# Exploring a minibinder's interface with an SRPBCC protein

The target is an SRPBCC family protein from Actinomycetes. Its binding site spans several strands, nearby loops and a helix.

Target sequence: MTDAARPAERELRAETVVAAAPERVWAALTDFDALARWSPETVRMLPLLRGGLRVGQQYLGINRRGAVVWPTRSVVAQVEAPSVLVWDTRSSGARWIWELSATDDGRTRVVHRRPVPQRLTRVSGVFARVLLGGAAGHADELEAGMRTTVERLRAHVESA

Starting minibinder, 70 residues long: NDDELDRRTLKLFKGFVETEADVINMKMAIAMNRIVRTRLRGNTPKNRKTVKKAEKKIERLIKELIKVIQ

Modelled complex:
């Protein structure tokens, strides 16, 4: 069908190891007021409901890349402190997963994943292949952004 | 001009709009990008008025969004 098994439809993944305990990494990850200081694109994350970070909480994200600004709405799907945070971004259909685990030497492995979005498999795959010159370049750009994100989180935590 | 750029923004969101909340988010995207474009054209009294009007629209849309998702 598509070459490279539809690269735009592959899981995206980035990971790092942070020199801090999982609870400290979790606190930094979930401090959304501070997120804008280390996230490469997100300027603001505004909670839309009462009750802080919880399953079912929704966030209005304000994002910027160059001269383009776009809002996102994300619904929290899972919160298991200090190890798992999952939200679904409604505007793109993407699920964003954060997994934190302790290493043997007391550091934290951070894995950030975006599984294959179900809503993009039929339409966006064809669109990307025909109009954008294939999905591989787009997925690689997104994955590089995820690597920047996890490295900025690491740097943020380790400089505290 | 602005109408064409608004149509491009709408086209980008068209495939992902399924709920009233998604429609509100799309309207916010249009207003936010109009603010950015207007500021790039210069800081004139007319442009400041246009920006202020769009900011008020965004405030109303956020309030509407909160009501819809409850």
């Amino acid at each position: 069908m598509t070459d490279a098994a539809r690269p735009a439809e592959r899981e995206l993944r980035a990971e790092t190891v942070v020199a801090a305990a999982p609870e400290r990494v979790w606190a930094a990850l979930t401090d959304f007021d501070a997120l804008a200081r280390w996230s490469p694109e997100t300027v603001r994350m505004l909670p839309l409901l009462r009750g802080g970070l919880r399953v079912g909480q929704q966030y209005l994200g304000i994002n910027r890349r160059g001269a383009v600004v776009w809002p996102t709405r994300s619904v929290v799907a899972q919160v298991e402190a200090p190890s798992v945070l999952v939200w679904d971004t409604r505007s793109s259909g993407a699920r964003w997963i954060w997994e934190l685990s302790a290493t043997d030497d007391g550091r934290t492995r951070v894995v950030h994943r975006r599984p294959v979005p179900q809503r993009l498999t039929r339409v966006s795959g064809v669109f990307a292949r025909v109009l954008l010159g294939g999905a591989a370049g787009h997925a690689d750009e997104l994955e590089a952004g995820m690597r920047t994100t996890v490295e900025r989180l690491r740097a943020h935590v380790e400089s505290a | 001009n602005d109408d064409e750029l608004d149509r491009r923004t709408l086209k980008l969101f068209k495939g992902f709009v399924e709920t009233e909340a998604d429609v509100i988010n799309m309207k916010m995207a249009i207003a936010m990008n109009r603010i950015v474009r207007t500021r790039l054209r210069g800081n004139t009294p007319k442009n400041r008025k246009t920006v202020k009007k769009a900011e008020k629209k965004i405030e109303r849309l956020i309030k509407e969004l909160i009501k819809v998702i409850q």

Every structure and binding outcome here is computed, with nothing measured in a lab. Each step mutates the current lead, meaning the best design so far. Target residues are labelled as such, and all others belong to the binder.

## 1. What do asparagine in place of Asp22 and tyrosine in place of Ile69 do?

Prediction: The modelled interface deteriorates sharply. In the starting design, Asp22 forms salt bridges with target Arg73 and Arg90, while Ile69 rests against target Leu48, Leu49 and Gln58. Lost charge or added bulk could be responsible, but the variant cannot be reliably placed on the target.

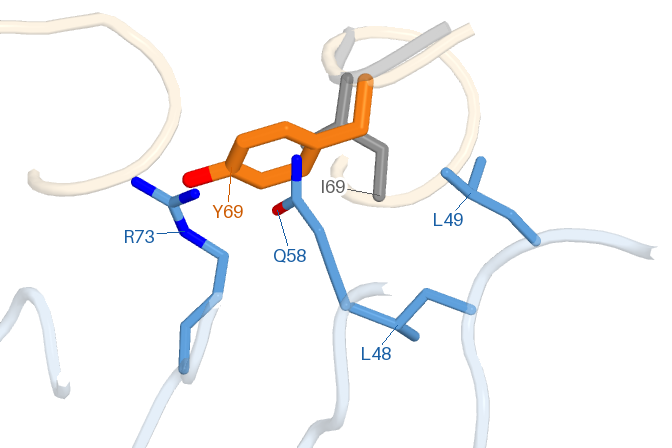
Tyrosine (orange) in place of Ile69 (gray), overlaid on the earlier pose, with target Leu48, Leu49 and Gln58 (blue). Here and below, any dashes link polar atoms that lie close in one sampled model; only those that persist from model to model count as bonds in the text.

## 2. How does tryptophan in place of Glu18 fare?

Prediction: The modelled interface holds steady, so the starting design remains the current lead. This loop position trades a salt bridge with target Arg90 for nonpolar contact with target Val123, perhaps an even exchange.

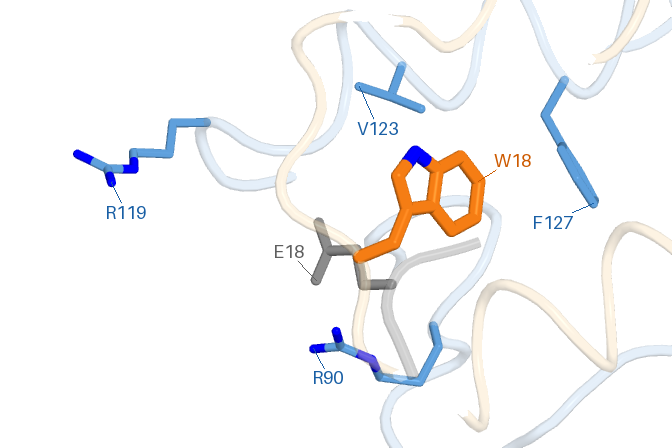
Tryptophan in place of Glu18, with target Arg90 and Val123.

## 3. What about histidine in place of Phe16?

Prediction: The modelled interface improves, and His16 is carried forward. In helix 1, Phe16 lies against target Ser91 and Leu120, whereas histidine meets target Val123 and Val126. Phe13 also gains contact with target Val126. The smaller ring may let helix 1 settle against the target's helix.

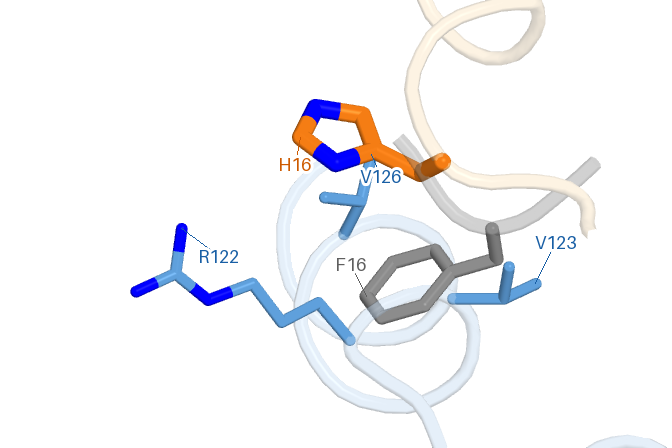
Histidine in place of Phe16, with the old binder overlaid on the new pose beside target Arg122, Val123 and Val126.

## 4. What comes of leucine in place of Asn25?

Prediction: Leucine improves the modelled interface and joins the current lead. This helix 2 position gives up a hydrogen bond to the backbone of target Pro71 but still presses against that residue. A nonpolar side chain probably suits the proline ring well enough to outweigh both the lost bond and a lost contact between Leu65 and target Arg73.

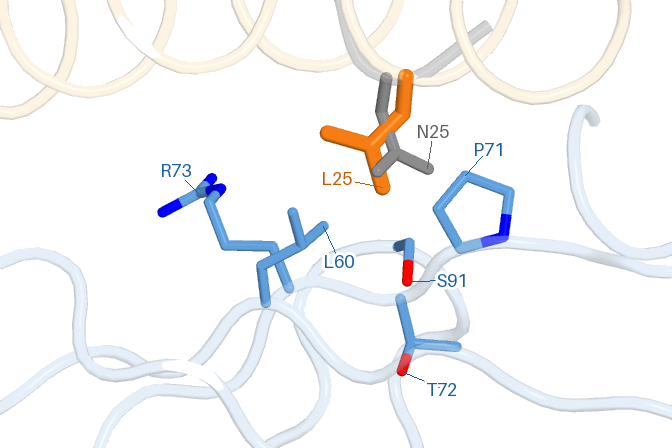
Leucine in place of Asn25, with target Leu60, Pro71 and Arg73.

## 5. Does leucine in place of Val36 matter?

Prediction: Little changes in the modelled interface, and Val36 stays. From helix 2, valine touches target Ala67. The longer leucine also reaches target Val68, apparently to little effect.

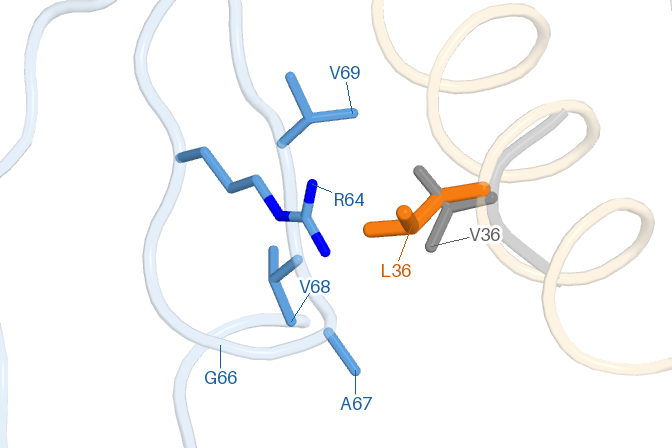
Leucine in place of Val36, with target Ala67 and Val68.

## 6. What about phenylalanine in place of Leu12 and valine in place of Leu40?

Prediction: The modelled interface is about the same, and neither mutation is kept. Phe12 retains target Val130 and adds target Val126, which His16 loses. In helix 2, Val40 gives up a glancing contact with target Ala67. These shifts may cancel out.

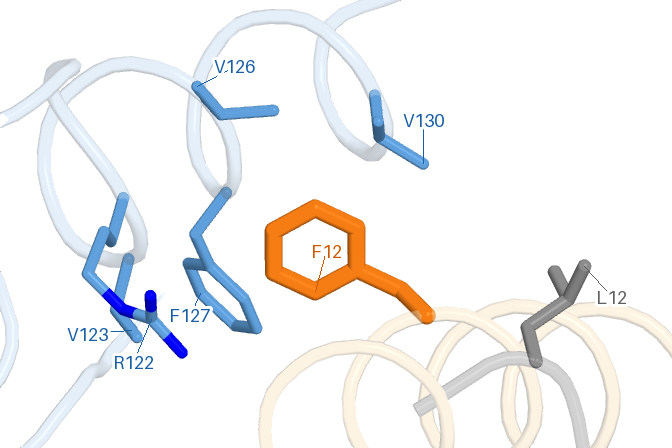
Phenylalanine in place of Leu12, with target Val126 and Val130.

## 7. What does tryptophan in place of Met32 do?

Prediction: The modelled interface deteriorates, so Met32 remains. Both side chains reach from helix 2 to target Ile62, Val69 and Pro71, and Ala29 even gains target Phe127. The contacts do not explain the decline, though a rigid ring may fit less comfortably than flexible methionine.

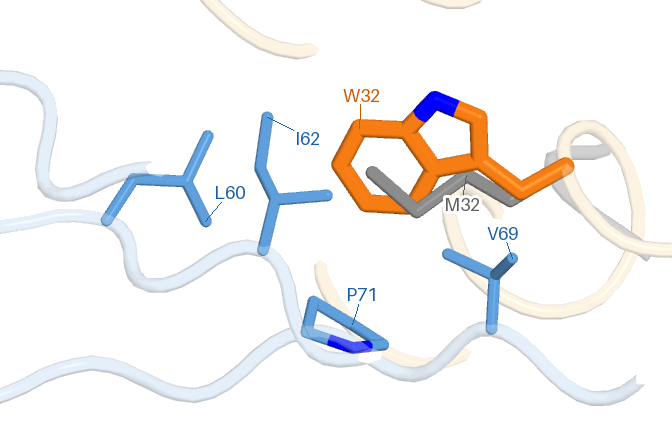
Tryptophan in place of Met32, with target Ile62, Val69 and Pro71.

## 8. How do glutamate in place of Leu25 and methionine in place of Ile69 fare?

Prediction: With this pair, the modelled interface deteriorates badly. Glu25 exchanges leucine's contact with target Pro71 for a salt bridge to target Arg73 and a hydrogen bond to target Ser91. Met69 keeps target Leu48 and Gln58 but loses target Leu49. The polar bonds may not repay the cost of stripping water from glutamate, although either mutation could be responsible.

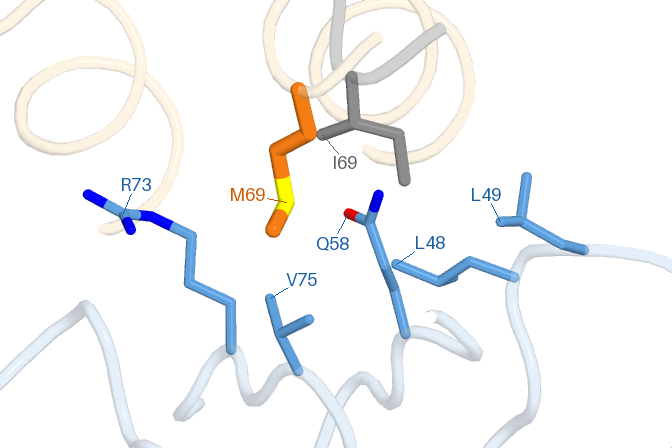
Methionine in place of Ile69, with target Leu48, Leu49 and Gln58.

## 9. What comes of glutamine in place of Asp22 and leucine in place of Val23?

Prediction: The modelled interface improves, and both mutations enter the current lead. Asp22 has no lasting target contact by this stage, while Gln22 meets target Val123. Val17 also reaches that valine, Leu12 gains target Val126, and Glu18 hydrogen-bonds to the backbone of target Arg122.

Closer seating against the target's helix is a plausible reason. Neither side chain at position 23 holds a target contact, but leucine could help indirectly, so the credit belongs to the pair.

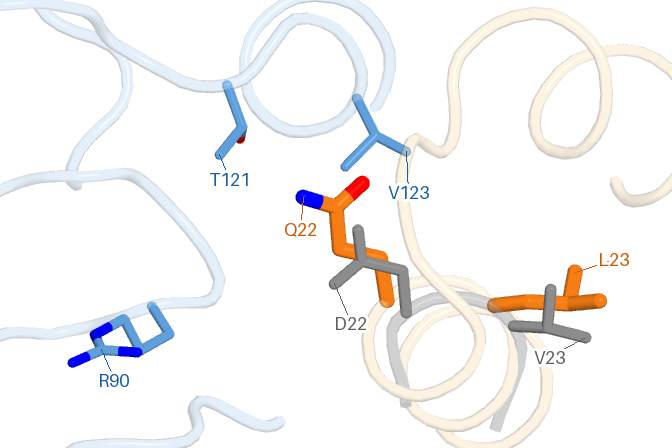
Glutamine in place of Asp22 and leucine in place of Val23, with target Arg90, Thr121 and Val123.

## 10. Do lysine in place of Arg39 and threonine in place of Val68 matter?

Prediction: The modelled interface is essentially unchanged, and the current lead stands. These positions, in helices 2 and 3, make no consistent target contact before or after, which probably explains their tolerance.

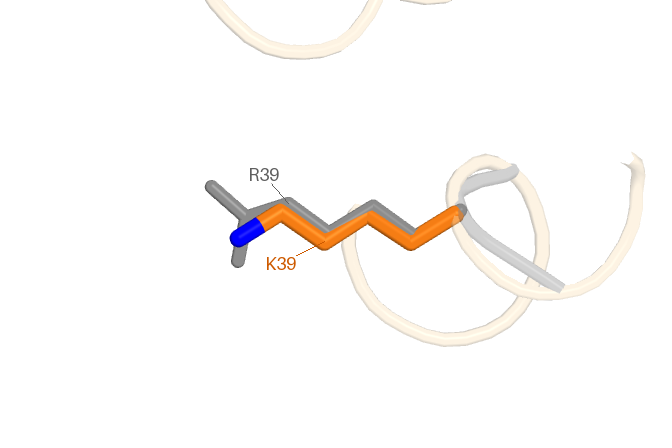
Lysine in place of Arg39, with no target residue near enough to show.

## 11. What about methionine in place of Phe13 and isoleucine in place of Met32?

Prediction: Here the modelled interface deteriorates. Met13 keeps target Val126 and Phe127 but loses target Val123, and Leu12, His16 and Glu18 also shed contacts with that helix. Ile32 touches target Val69 and Pro71, as methionine does. The Phe13 ring may brace its neighbours, though its effect is not isolated.

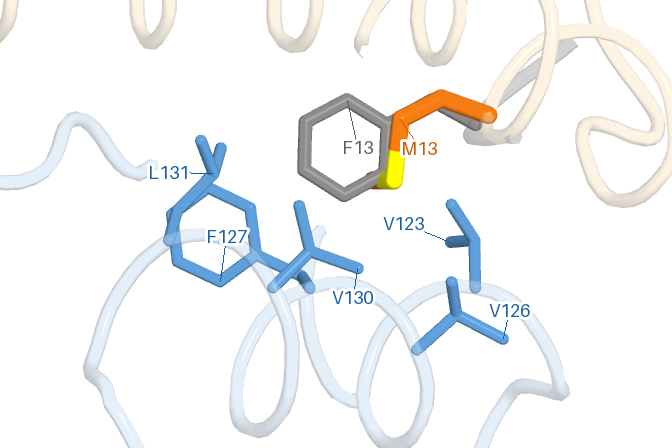
Methionine in place of Phe13, with target Val123, Val126 and Phe127.

## 12. What do tryptophan in place of Ile62 and glutamate in place of Ile69 do?

Prediction: The modelled interface deteriorates steeply. In helix 3, position 62 switches from target Leu60 to target Leu48. Glu69 forms a salt bridge with target Arg73 but abandons target Leu48, Leu49 and Gln58, while Leu25 loses target Thr72 and Arg73. Together, bulk and charge seem to disrupt more packing than the bridge can replace.

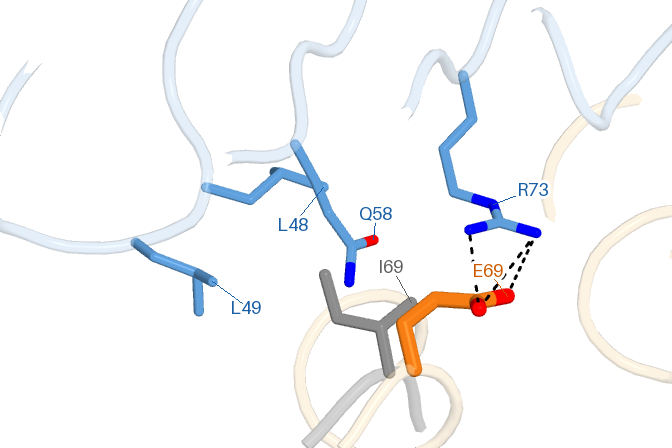
Glutamate in place of Ile69, with target Leu48, Leu49, Gln58 and Arg73.

## 13. How does glutamine in place of Met32 fare?

Prediction: A large deterioration of the modelled interface follows. Glutamine keeps methionine's contact with target Val69 but loses target Pro71. Because the side chains are similar in length, the likely problem is a polar amide facing a nonpolar surface.

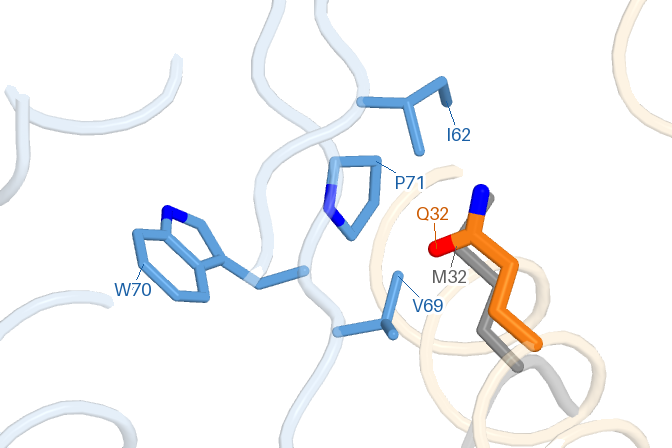
Glutamine in place of Met32, with target Val69 and Pro71.

## 14. What comes of alanine in place of Leu12 and threonine in place of Ile69?

Prediction: The modelled interface deteriorates. Alanine only grazes target Val126, which leucine sits against, and Phe13, His16 and Val17 lose target Val123. Thr69 keeps target Arg73 and makes a backbone hydrogen bond with target Gln58, but leaves target Leu48 and Leu49. Reduced nonpolar contact at either end could account for the result.

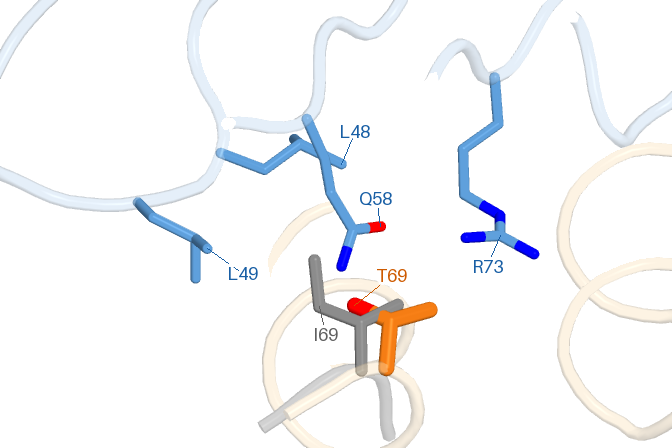
Threonine in place of Ile69, with target Leu48, Leu49, Gln58 and Arg73.

## 15. Do arginine in place of Met28 and threonine in place of Ile66 matter?

Prediction: The modelled interface deteriorates severely. In the current lead, Met28 covers target Leu60 and Pro71, and Ile66 meets target Leu48. No dependable arrangement emerges for the variant, so its contacts are unknown, but charged and polar groups plausibly suit these greasy surfaces poorly.

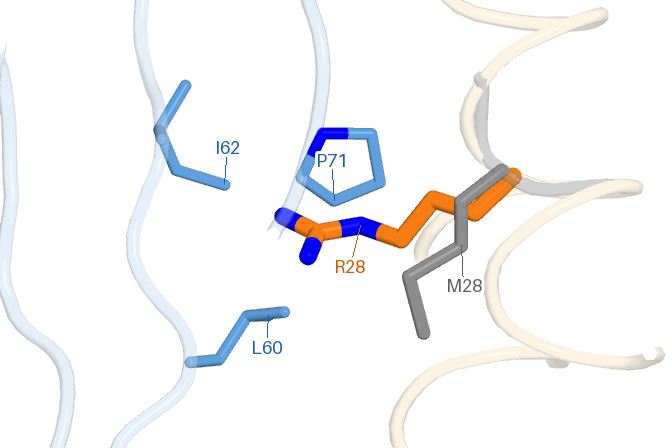
Arginine in place of Met28, overlaid on the earlier pose, with target Leu60, Ile62 and Pro71.

## 16. What about serine in place of Asn33 and phenylalanine in place of Leu65?

Prediction: Under these mutations, the modelled interface deteriorates greatly. Ser33 preserves the hydrogen bond to the backbone of target Val69, and Phe65 still meets target Leu48 and Arg73, so their own contacts offer no explanation. Leu25 loses target Thr72 and Arg73, possibly through crowding by the ring, but serine may contribute too.

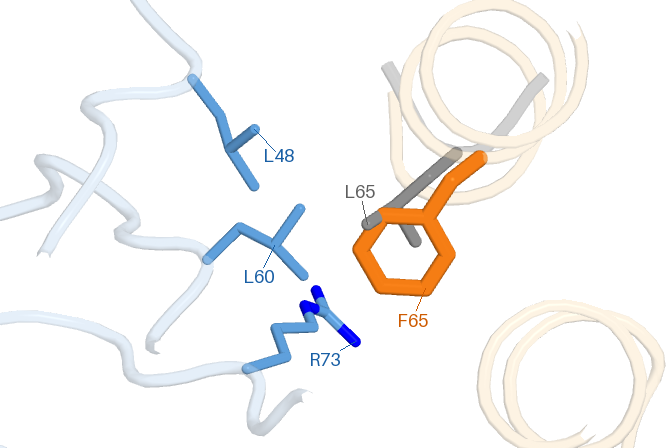
Phenylalanine in place of Leu65, with target Leu48, Leu60 and Arg73.

## 17. What does isoleucine in place of Val36 do?

Prediction: The modelled interface stays level, and valine is retained. Isoleucine keeps target Ala67 and adds target Val69. As with leucine in step 5, extra reach here seems to bring little.

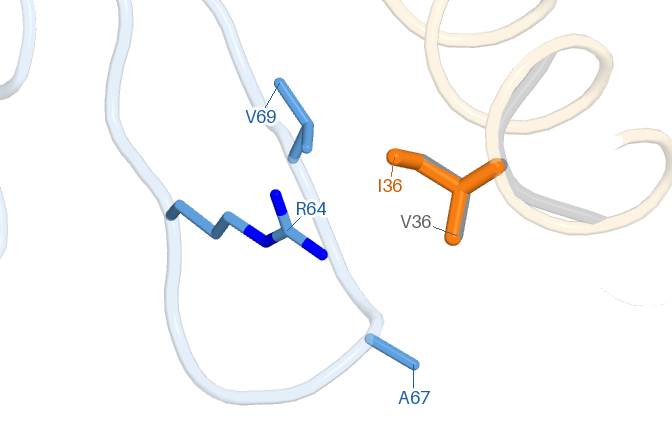
Isoleucine in place of Val36, with target Ala67 and Val69.

## 18. How does valine in place of Leu65 fare?

Prediction: No clear change appears in the modelled interface, and Leu65 stays. The shorter valine loses target Leu48 and only brushes target Arg73, suggesting that leucine's contacts here are dispensable.

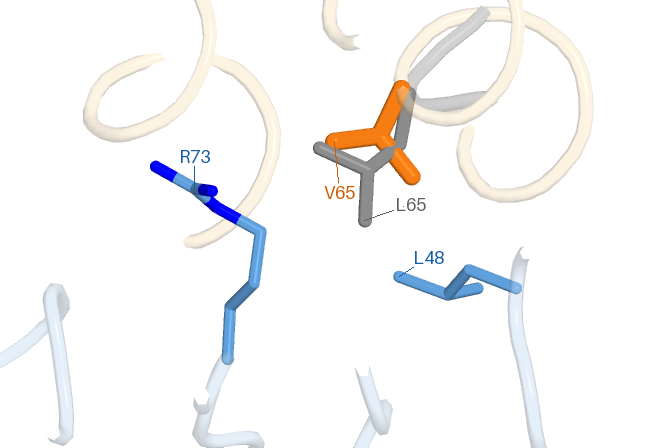
Valine in place of Leu65, with target Leu48 and Arg73.

## 19. What comes of isoleucine in place of Met28 and methionine in place of Ala29?

Prediction: The modelled interface remains comparable, and neither mutation is kept. Ile28 retains target Pro71 but loses target Leu60. Met29 keeps target Pro71 and Phe127 and extends to target Leu131. These changes, along with mixed gains and losses elsewhere, may balance.

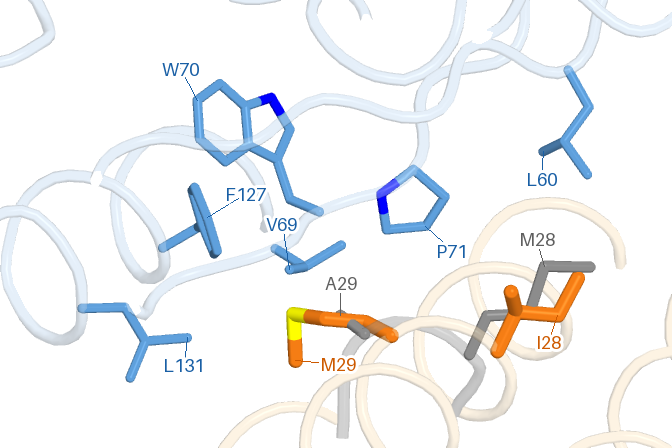
Methionine in place of Ala29 and isoleucine in place of Met28, with target Leu60, Pro71, Phe127 and Leu131.

## What this target wants from a binder

The best design is the one from step 9, carrying His16, Gln22, Leu23 and Leu25. Its modelled interface is confidently predicted and greatly improved over the start.

Final sequence: NDDELDRRTLKLFKGHVETEAQLILMKMAIAMNRIVRTRLRGNTPKNRKTVKKAEKKIERLIKELIKVIQ

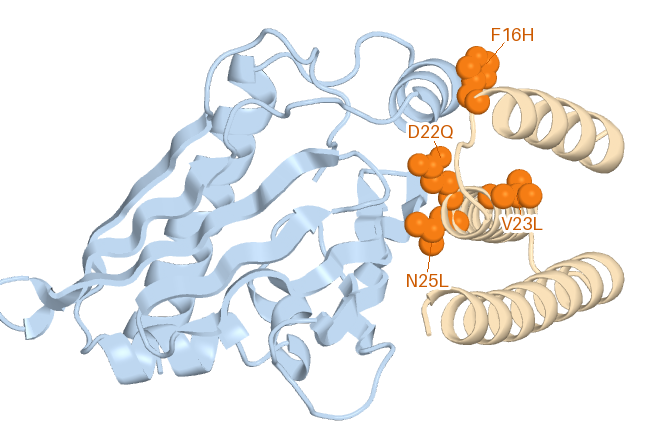
The final complex, with the target pale blue, the binder pale orange and side chains that differ from the start as orange spheres.

The predictions favor a nonpolar face on helix 2, with Leu25, Met28 and Met32 gathered around target Pro71. Single mutations give the clearest evidence: leucine beats asparagine at position 25, and methionine beats both bulky tryptophan and polar glutamine at 32. Nearby, Asn33 supplies a hydrogen bond to the target's backbone.

Against the target's helix, the favored arrangement has histidine at 16, supported by nonpolar Leu12, aromatic Phe13 and the pairing of Gln22 with Leu23. Glu18 forms salt bridges with target Arg119 and Arg122. On helix 3, isoleucines at 62, 66 and 69 cover the patch formed by target Leu48, Leu49 and Leu60. Branched nonpolar side chains appear preferred there, since every variant replacing one fares worse, though always alongside a second mutation.

The predictions argue against trading nonpolar packing at 25 or 69 for a salt bridge to target Arg73. They are largely indifferent to a slightly larger side chain at 36 or a smaller one at 65, so a contact gained or lost does not by itself decide which design is better.